# Designing a minibinder against a DUF2258 domain-containing protein

The site on this DUF2258 domain-containing protein poses a mixed chemical problem. Its largely helical surface is rich in arginine and lysine, whose charged tips favor water while their long stems can be buried, and among them lie nonpolar and aromatic side chains. A binder, here an 81-residue minibinder, has to accommodate both characters.

Target sequence: MSVEGEQQLPNEISFKTGPVRASGYAIKLRRVVNAALREHYKSKVLNPKKVNEYVTNLNKTLYQILIDRLGVPKDLVVDISGKIVTSGDSIQIKDVEITLWDKDELLSRSVTKELREKLEKPA

Starting binder sequence: NEFDEEEFADEFMLATMRYNKAHPNFFIVVFFDDDEEEENYVDGVPFYVFPDESMSEEDVEQAKEEFKQFVREFTERFRRR

Here is the predicted structure of the unmutated complex.
Amino acid sequence: MSVEGEQQLPNEISFKTGPVRASGYAIKLRRVVNAALREHYKSKVLNPKKVNEYVTNLNKTLYQILIDRLGVPKDLVVDISGKIVTSGDSIQIKDVEITLWDKDELLSRSVTKELREKLEKPA
Amino acid sequence: NEFDEEEFADEFMLATMRYNKAHPNFFIVVFFDDDEEEENYVDGVPFYVFPDESMSEEDVEQAKEEFKQFVREFTERFRRR
């Protein structure tokens, strides 16, 4: 039995926002990163201003891609995942994956039509 | 119900970011999980205060109390929406 690493702080933590509308991704990402780093903050090993600035810059870069360049609709669903790596008193994020969900218009219309037709048939 | 915890958490996070910009001598980190063992929490929201070297222990305690009051006022306004 050992008490080595009394903090038991991992240097790499996975995170996911889960599905969220494109209009609200930035705050959700910040909340999720804070929650993933709770024990690191409790142990006072992180500079929160540096972490805040890193997440702000990441969010700005993602905004430029999603909104400025691609014009993603604000209601499109986004899921952001990755790994937080602690380095010194700050972080970096690696293995970032962005998943976008879009409605399947053709399949939706087909299912709708079939159901409407079935509801109109006399039993 | 029209309000869920996700909307409150997002709005509160935004309000805390503005609070931090207005108080450059310290930085507050908030968390939205149930850990009632934390001594620094308000309305079920745990938080930590990270002061600058210029702040005394008295200043830190006052900052904690002022933030708690800010949260109570925010929560009251949010519930009336």

All structures and binding outcomes here come from computational assessment of predicted interfaces, and none is measured. Each trial alters the current lead, the best design so far, and the positions changed always belong to the binder.

## Trial 1: M to E at position 13, L to R at position 14

Per the model, E13 with R14 probably lowers affinity sharply. Both helix positions still touch target I27, but position 13 leaves target R31, and binder D33 and D35 lose contacts with target R38. Placing arginine near an already positive surface may contribute.

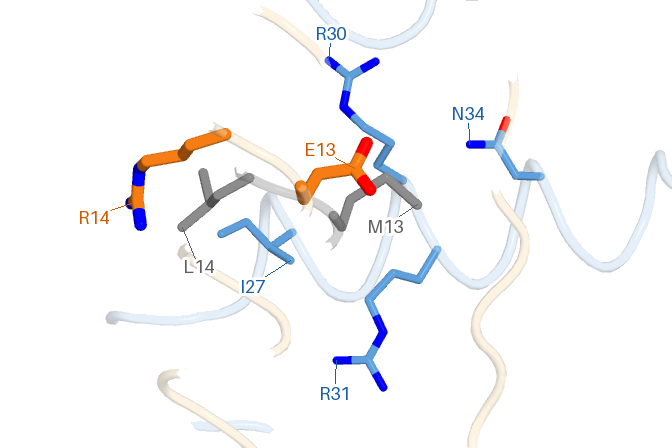
M to E at position 13 and L to R at position 14, with old side chains gray, new ones orange, and target I27, R30, R31 and N34 blue. The close-ups each come from a single predicted structure, whose polar contacts are dashed; only those that persist from model to model count as bonds in the text.

## Trial 2: M to E at position 13, P to S at position 46

Pairing E13 with S46 seems to enhance predicted affinity, and this variant becomes the current lead. Glutamate preserves methionine's packing against target I27, R30 and R31 while adding a hydrogen bond to N34. Serine hydrogen-bonds to target R38, where proline only packed. Neither change is isolated, but the result suggests that R14 was the liability in trial 1.

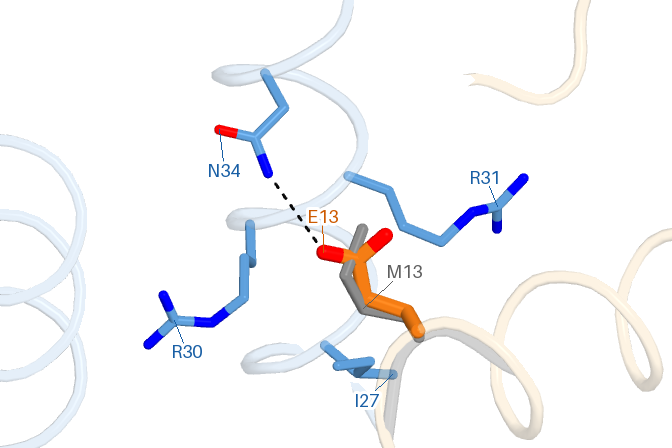
M to E at position 13, beside target I27, R30, R31 and N34.

## Trial 3: E to D at position 6, F to M at position 31

By the model's reckoning, the D6/M31 variant binds about as well as the current lead, which is retained. The shorter acid keeps the salt bridges to target K28 and R31. Methionine still meets target R38 and Y41 but gives up N34 and A35, a loss perhaps offset by a new bridge from binder D10 to target K28.

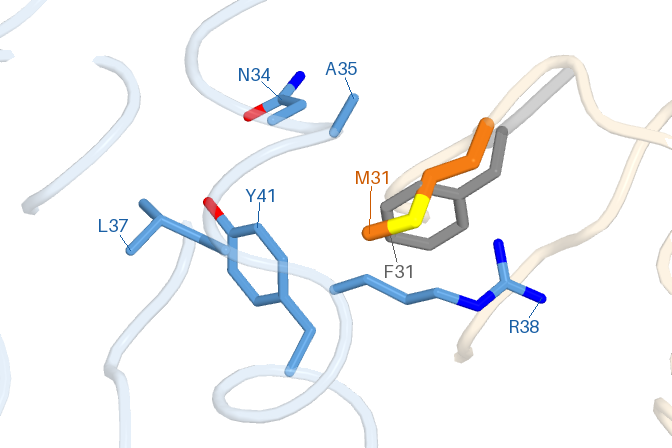
F to M at position 31, beside target N34, A35, L37, R38 and Y41.

## Trial 4: E to K at position 13, Y to H at position 48

K13 with H48 is expected to weaken the complex greatly. The variant cannot be placed reliably, so its contacts are unknown. Lysine would plausibly be repelled by target R30 and R31, and histidine may not reproduce tyrosine's hydrogen bond to target R38 or its packing against Y41 and K42.

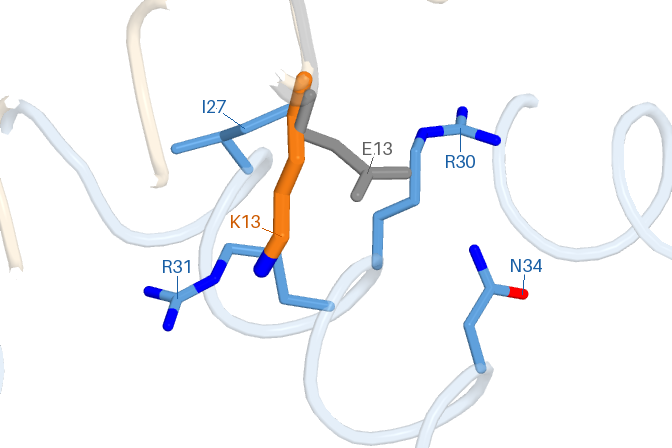
E to K at position 13, overlaid on the earlier design's pose, with target I27, R30, R31 and N34.

## Trial 5: L to M at position 14, E to Q at position 38, F to L at position 50

Against the target, the M14/Q38/L50 form is predicted to perform far worse than the current lead. Neutral glutamine forfeits the loop's salt bridges to target R38 and K42, methionine only grazes target I27, and leucine falls short of target K44. Any of these losses could matter.

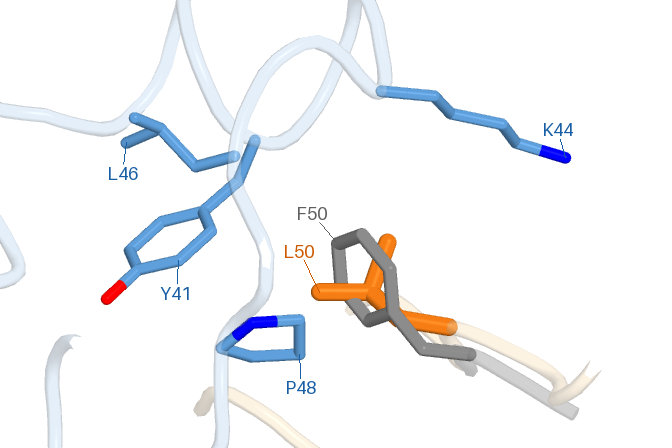
F to L at position 50, beside target Y41, K44, L46 and P48.

## Trial 6: F to M at position 32, E to R at position 38, S to T at position 46

Giving the binder M32, R38 and T46 probably lowers affinity, per the model. The charge reversal removes position 38's salt bridges, threonine loses serine's hydrogen bond to target R38, and position 32 loses a marginal contact with target R31. Binder E37 picks up target K42, apparently without making up the difference.

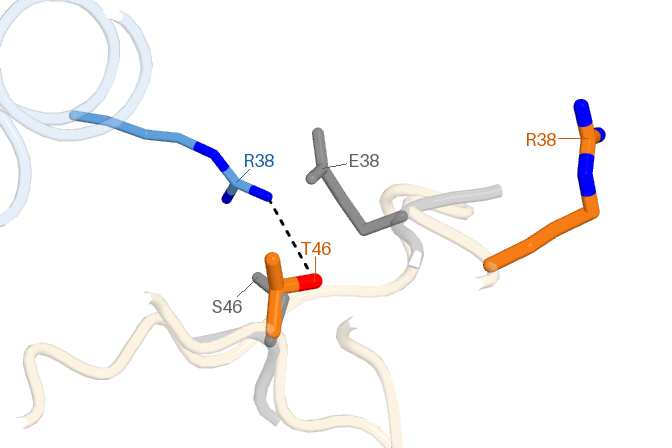
E to R at position 38 and S to T at position 46 near target R38, with the old binder overlaid on the new pose.

## Trial 7: E to K at position 6, F to W at position 27

K6 with W27 seems to diminish predicted affinity. Tryptophan rests against target P48, K49 and N52, as phenylalanine does. The likelier cause is therefore lysine, which abolishes position 6's salt bridges to target K28 and R31 and brings like charges together.

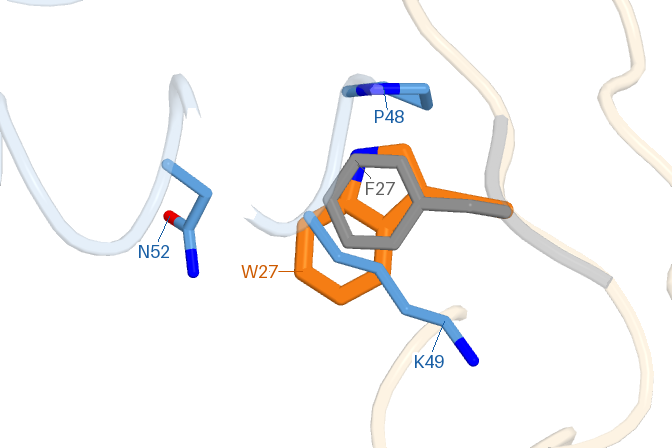
F to W at position 27, beside target P48, K49 and N52.

## Trial 8: F to S at position 31, D to Y at position 33

The model rates the S31/Y33 variant a much weaker binder than the current lead. Phenylalanine spans target N34, A35, R38 and Y41, whereas the small serine merely brushes R38. Tyrosine replaces a salt bridge to that arginine with packing, so both burial and charge pairing appear to suffer.

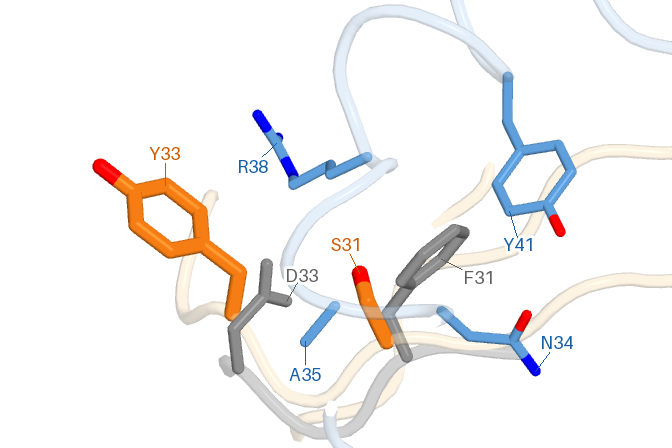
F to S at position 31 and D to Y at position 33, beside target N34, A35, R38 and Y41.

## Trial 9: D to V at position 10, E to I at position 13, V to R at position 29

Together, V10, I13 and R29 are expected to weaken the complex severely, and no dependable binding geometry emerges. The changes remove acids that engage target R31 and N34 and put a positive charge where valine meets target Y41, probably spoiling the match with this basic surface.

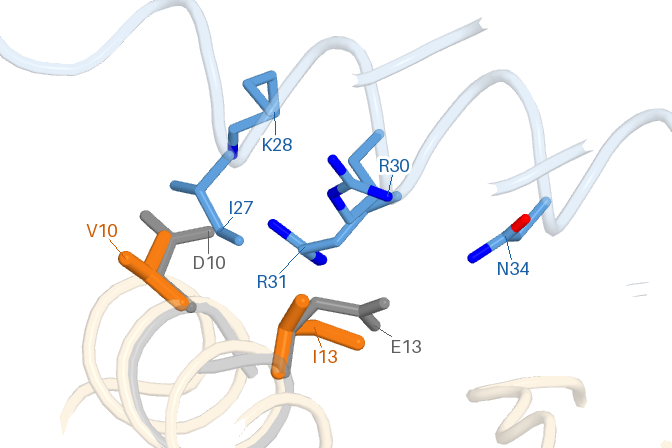
D to V at position 10 and E to I at position 13, overlaid on the earlier design's pose, with target I27, K28, R30, R31 and N34.

## Trial 10: E to Q at position 6, V to T at position 29, E to A at position 38

The Q6/T29/A38 form performs worse than the current lead in the predictions. Glutamine turns the salt bridges with target K28 and R31 into hydrogen bonds, threonine loses target N34, and alanine releases target R38 and K42. Removing negative charge may thus be costly even without reversing it.

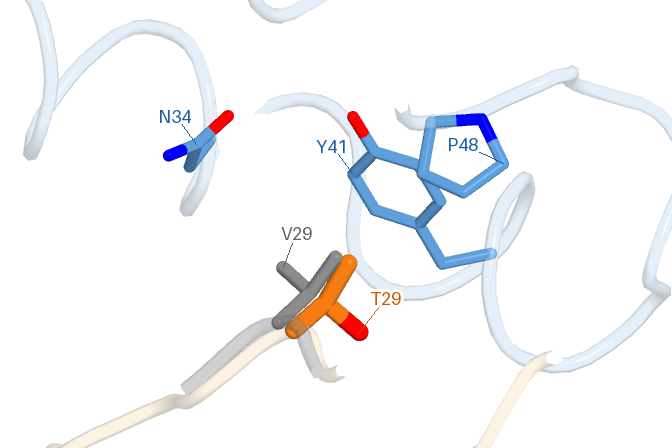
V to T at position 29, beside target N34, Y41 and P48.

## Trial 11: M to Q at position 17, V to E at position 42

Per the model, Q17 with E42 probably leaves affinity about the same, and neither is adopted here. Glutamine keeps methionine's packing against target R30 and adds a hydrogen bond to it. Loop position 42 makes no lasting target contact before or after, suggesting that an extra acid needs a partner to help.

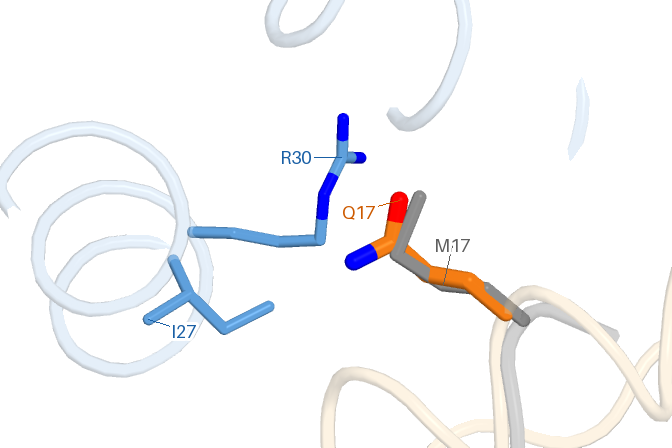
M to Q at position 17, beside target I27 and R30.

## Trial 12: E to M at position 6, V to I at position 29

M6 with I29 seems to diminish predicted affinity greatly. Methionine abandons target K28 and R31, while isoleucine keeps target Y41 but trades N34 for P48. The binder shifts, and its E13 loses the hydrogen bond to target N34. Either the lost charge or the added bulk could drive this movement.

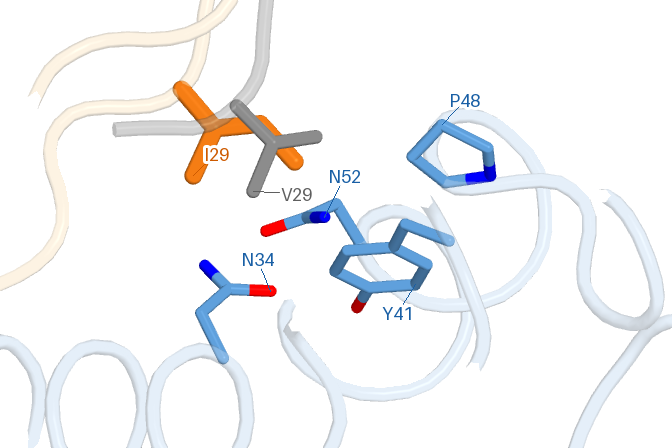
V to I at position 29, beside target N34, Y41, P48 and N52.

## Trial 13: M to Q at position 17, S to V at position 46, V to I at position 71

By the model's reckoning, the Q17/V46/I71 variant is a stronger binder than the current lead, and all three changes are carried forward. Glutamine stays against target R30, valine packs against target R38 in place of serine's hydrogen bond, and position 71, in the second helix, remains off the interface. Valine's preference for strands may help, but the contacts do not clearly explain the gain.

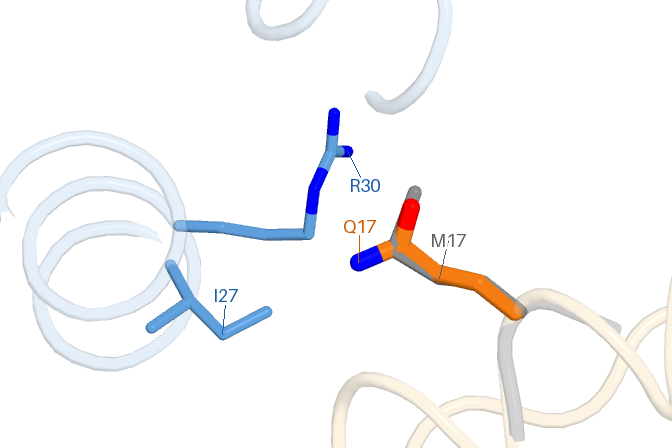
M to Q at position 17, shown with target I27 and R30.

## Trial 14: D to W at position 33, E to W at position 38

W33 with W38 is expected to weaken the complex greatly. Both original loop acids bridge to target R38, and the glutamate also reaches target K42. Neither tryptophan settles against the target, so charge pairing is lost with no packing in return.

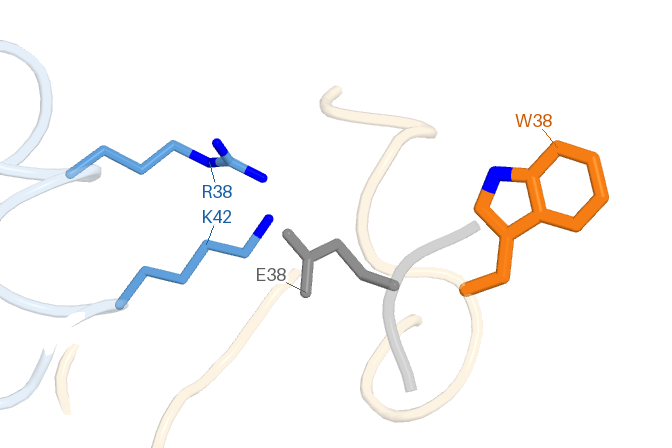
E to W at position 38, beside target R38 and K42.

## Trial 15: A to Y at position 9, E to Q at position 38

Against the target, the Y9/Q38 form is predicted to fare far worse than the current lead. Tyrosine contacts target R31 as alanine does, while glutamine only skims target R38 and K42. Since glutamine nearly matches glutamate in shape, the missing charge is a plausible cause, although tyrosine may also crowd its neighbors.

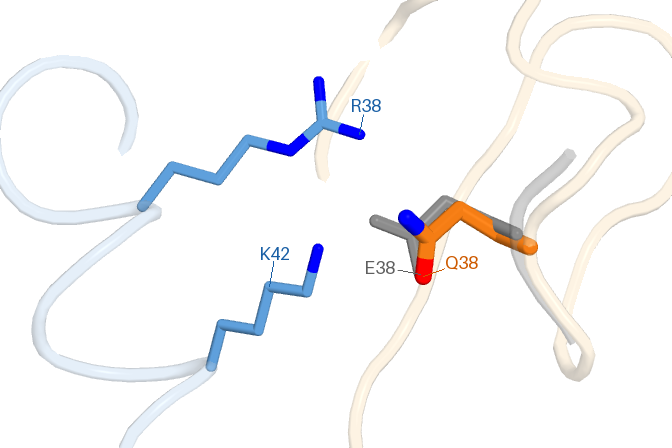
E to Q at position 38, beside target R38 and K42.

## Trial 16: Q to F at position 17, F to W at position 27, F to I at position 31

The model indicates that F17, W27 and I31 together probably lower affinity. Position 17 leaves target R30 for a faint contact with N52, and isoleucine misses target Y41. Tryptophan again preserves position 27's partners, so suspicion falls mainly on the other two changes.

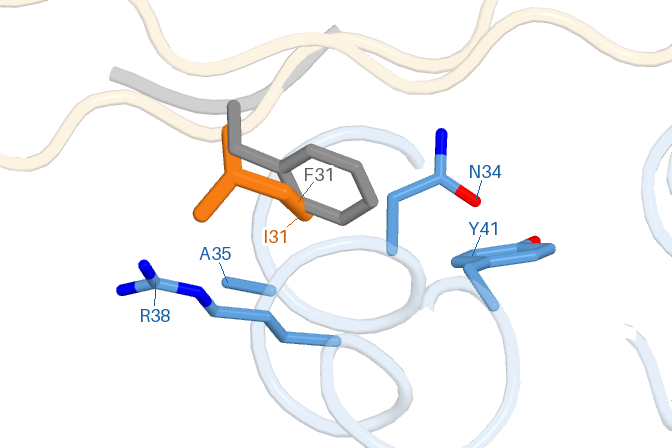
F to I at position 31, beside target N34, A35, R38 and Y41.

## Trial 17: V to T at position 29, E to R at position 38

Placing T29 and R38 in the binder seems to diminish predicted affinity. Threonine again keeps target Y41 but loses N34. The new arginine makes no stable contact where glutamate bridges to target R38 and K42, consistent with repulsion between like charges.

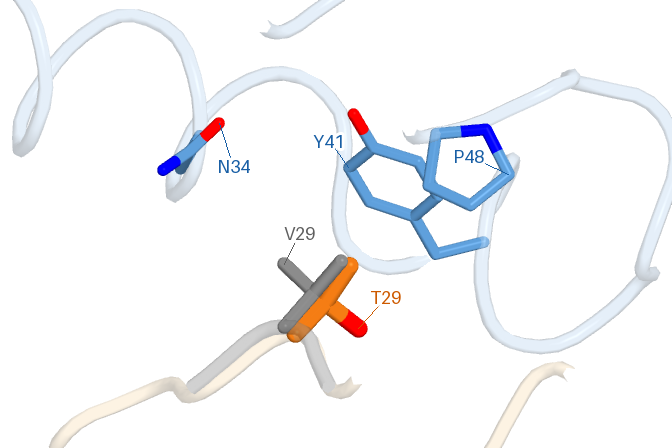
V to T at position 29, shown with target N34, Y41 and P48.

## The resulting design and what the target favors

The best design comes from trial 13 and is predicted to bind far better than the start. It carries M to E at position 13, M to Q at position 17, P to V at position 46 and V to I at position 71.

Final binder sequence: NEFDEEEFADEFELATQRYNKAHPNFFIVVFFDDDEEEENYVDGVVFYVFPDESMSEEDVEQAKEEFKQFIREFTERFRRR

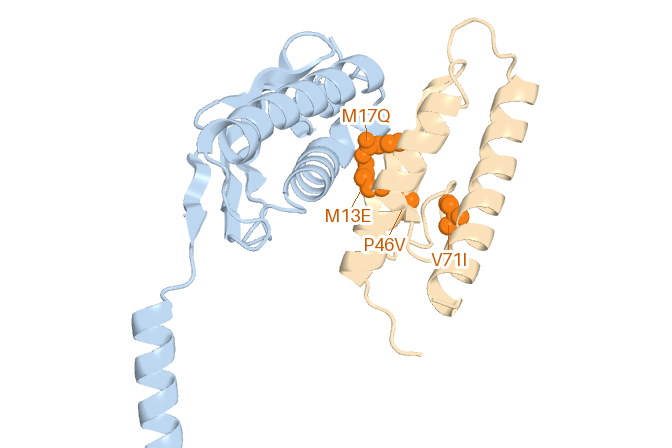
The final complex, with the target pale blue, the binder pale orange and side chains that differ from the start as orange spheres.

Because every trial combines changes, preferences at single positions remain inferences. The predictions chiefly favor acids placed directly against the target's basic residues. Binder E6 and D10 serve the patch formed by target K28 and R31, while binder D33, D35 and E38 serve that formed by target R38 and K42. Aspartate appears acceptable at position 6, and glutamate at position 13 combines packing with a hydrogen bond to target N34.

The predictions also favor close-fitting nonpolar and aromatic side chains on the strands. Binder V29, F31, Y48 and F50 gather around target Y41, binder F27 covers target P48, K49 and N52, and binder V46 lies against target R38. Position 17 accepts methionine or glutamine beside target R30, and position 31 appears to tolerate methionine.

The predictions disfavor neutralizing or reversing the acids at positions 6 and 38, adding positive charge at positions 13, 14 or 29, shrinking F31 to serine, and exchanging the loop's salt bridges for aromatic bulk.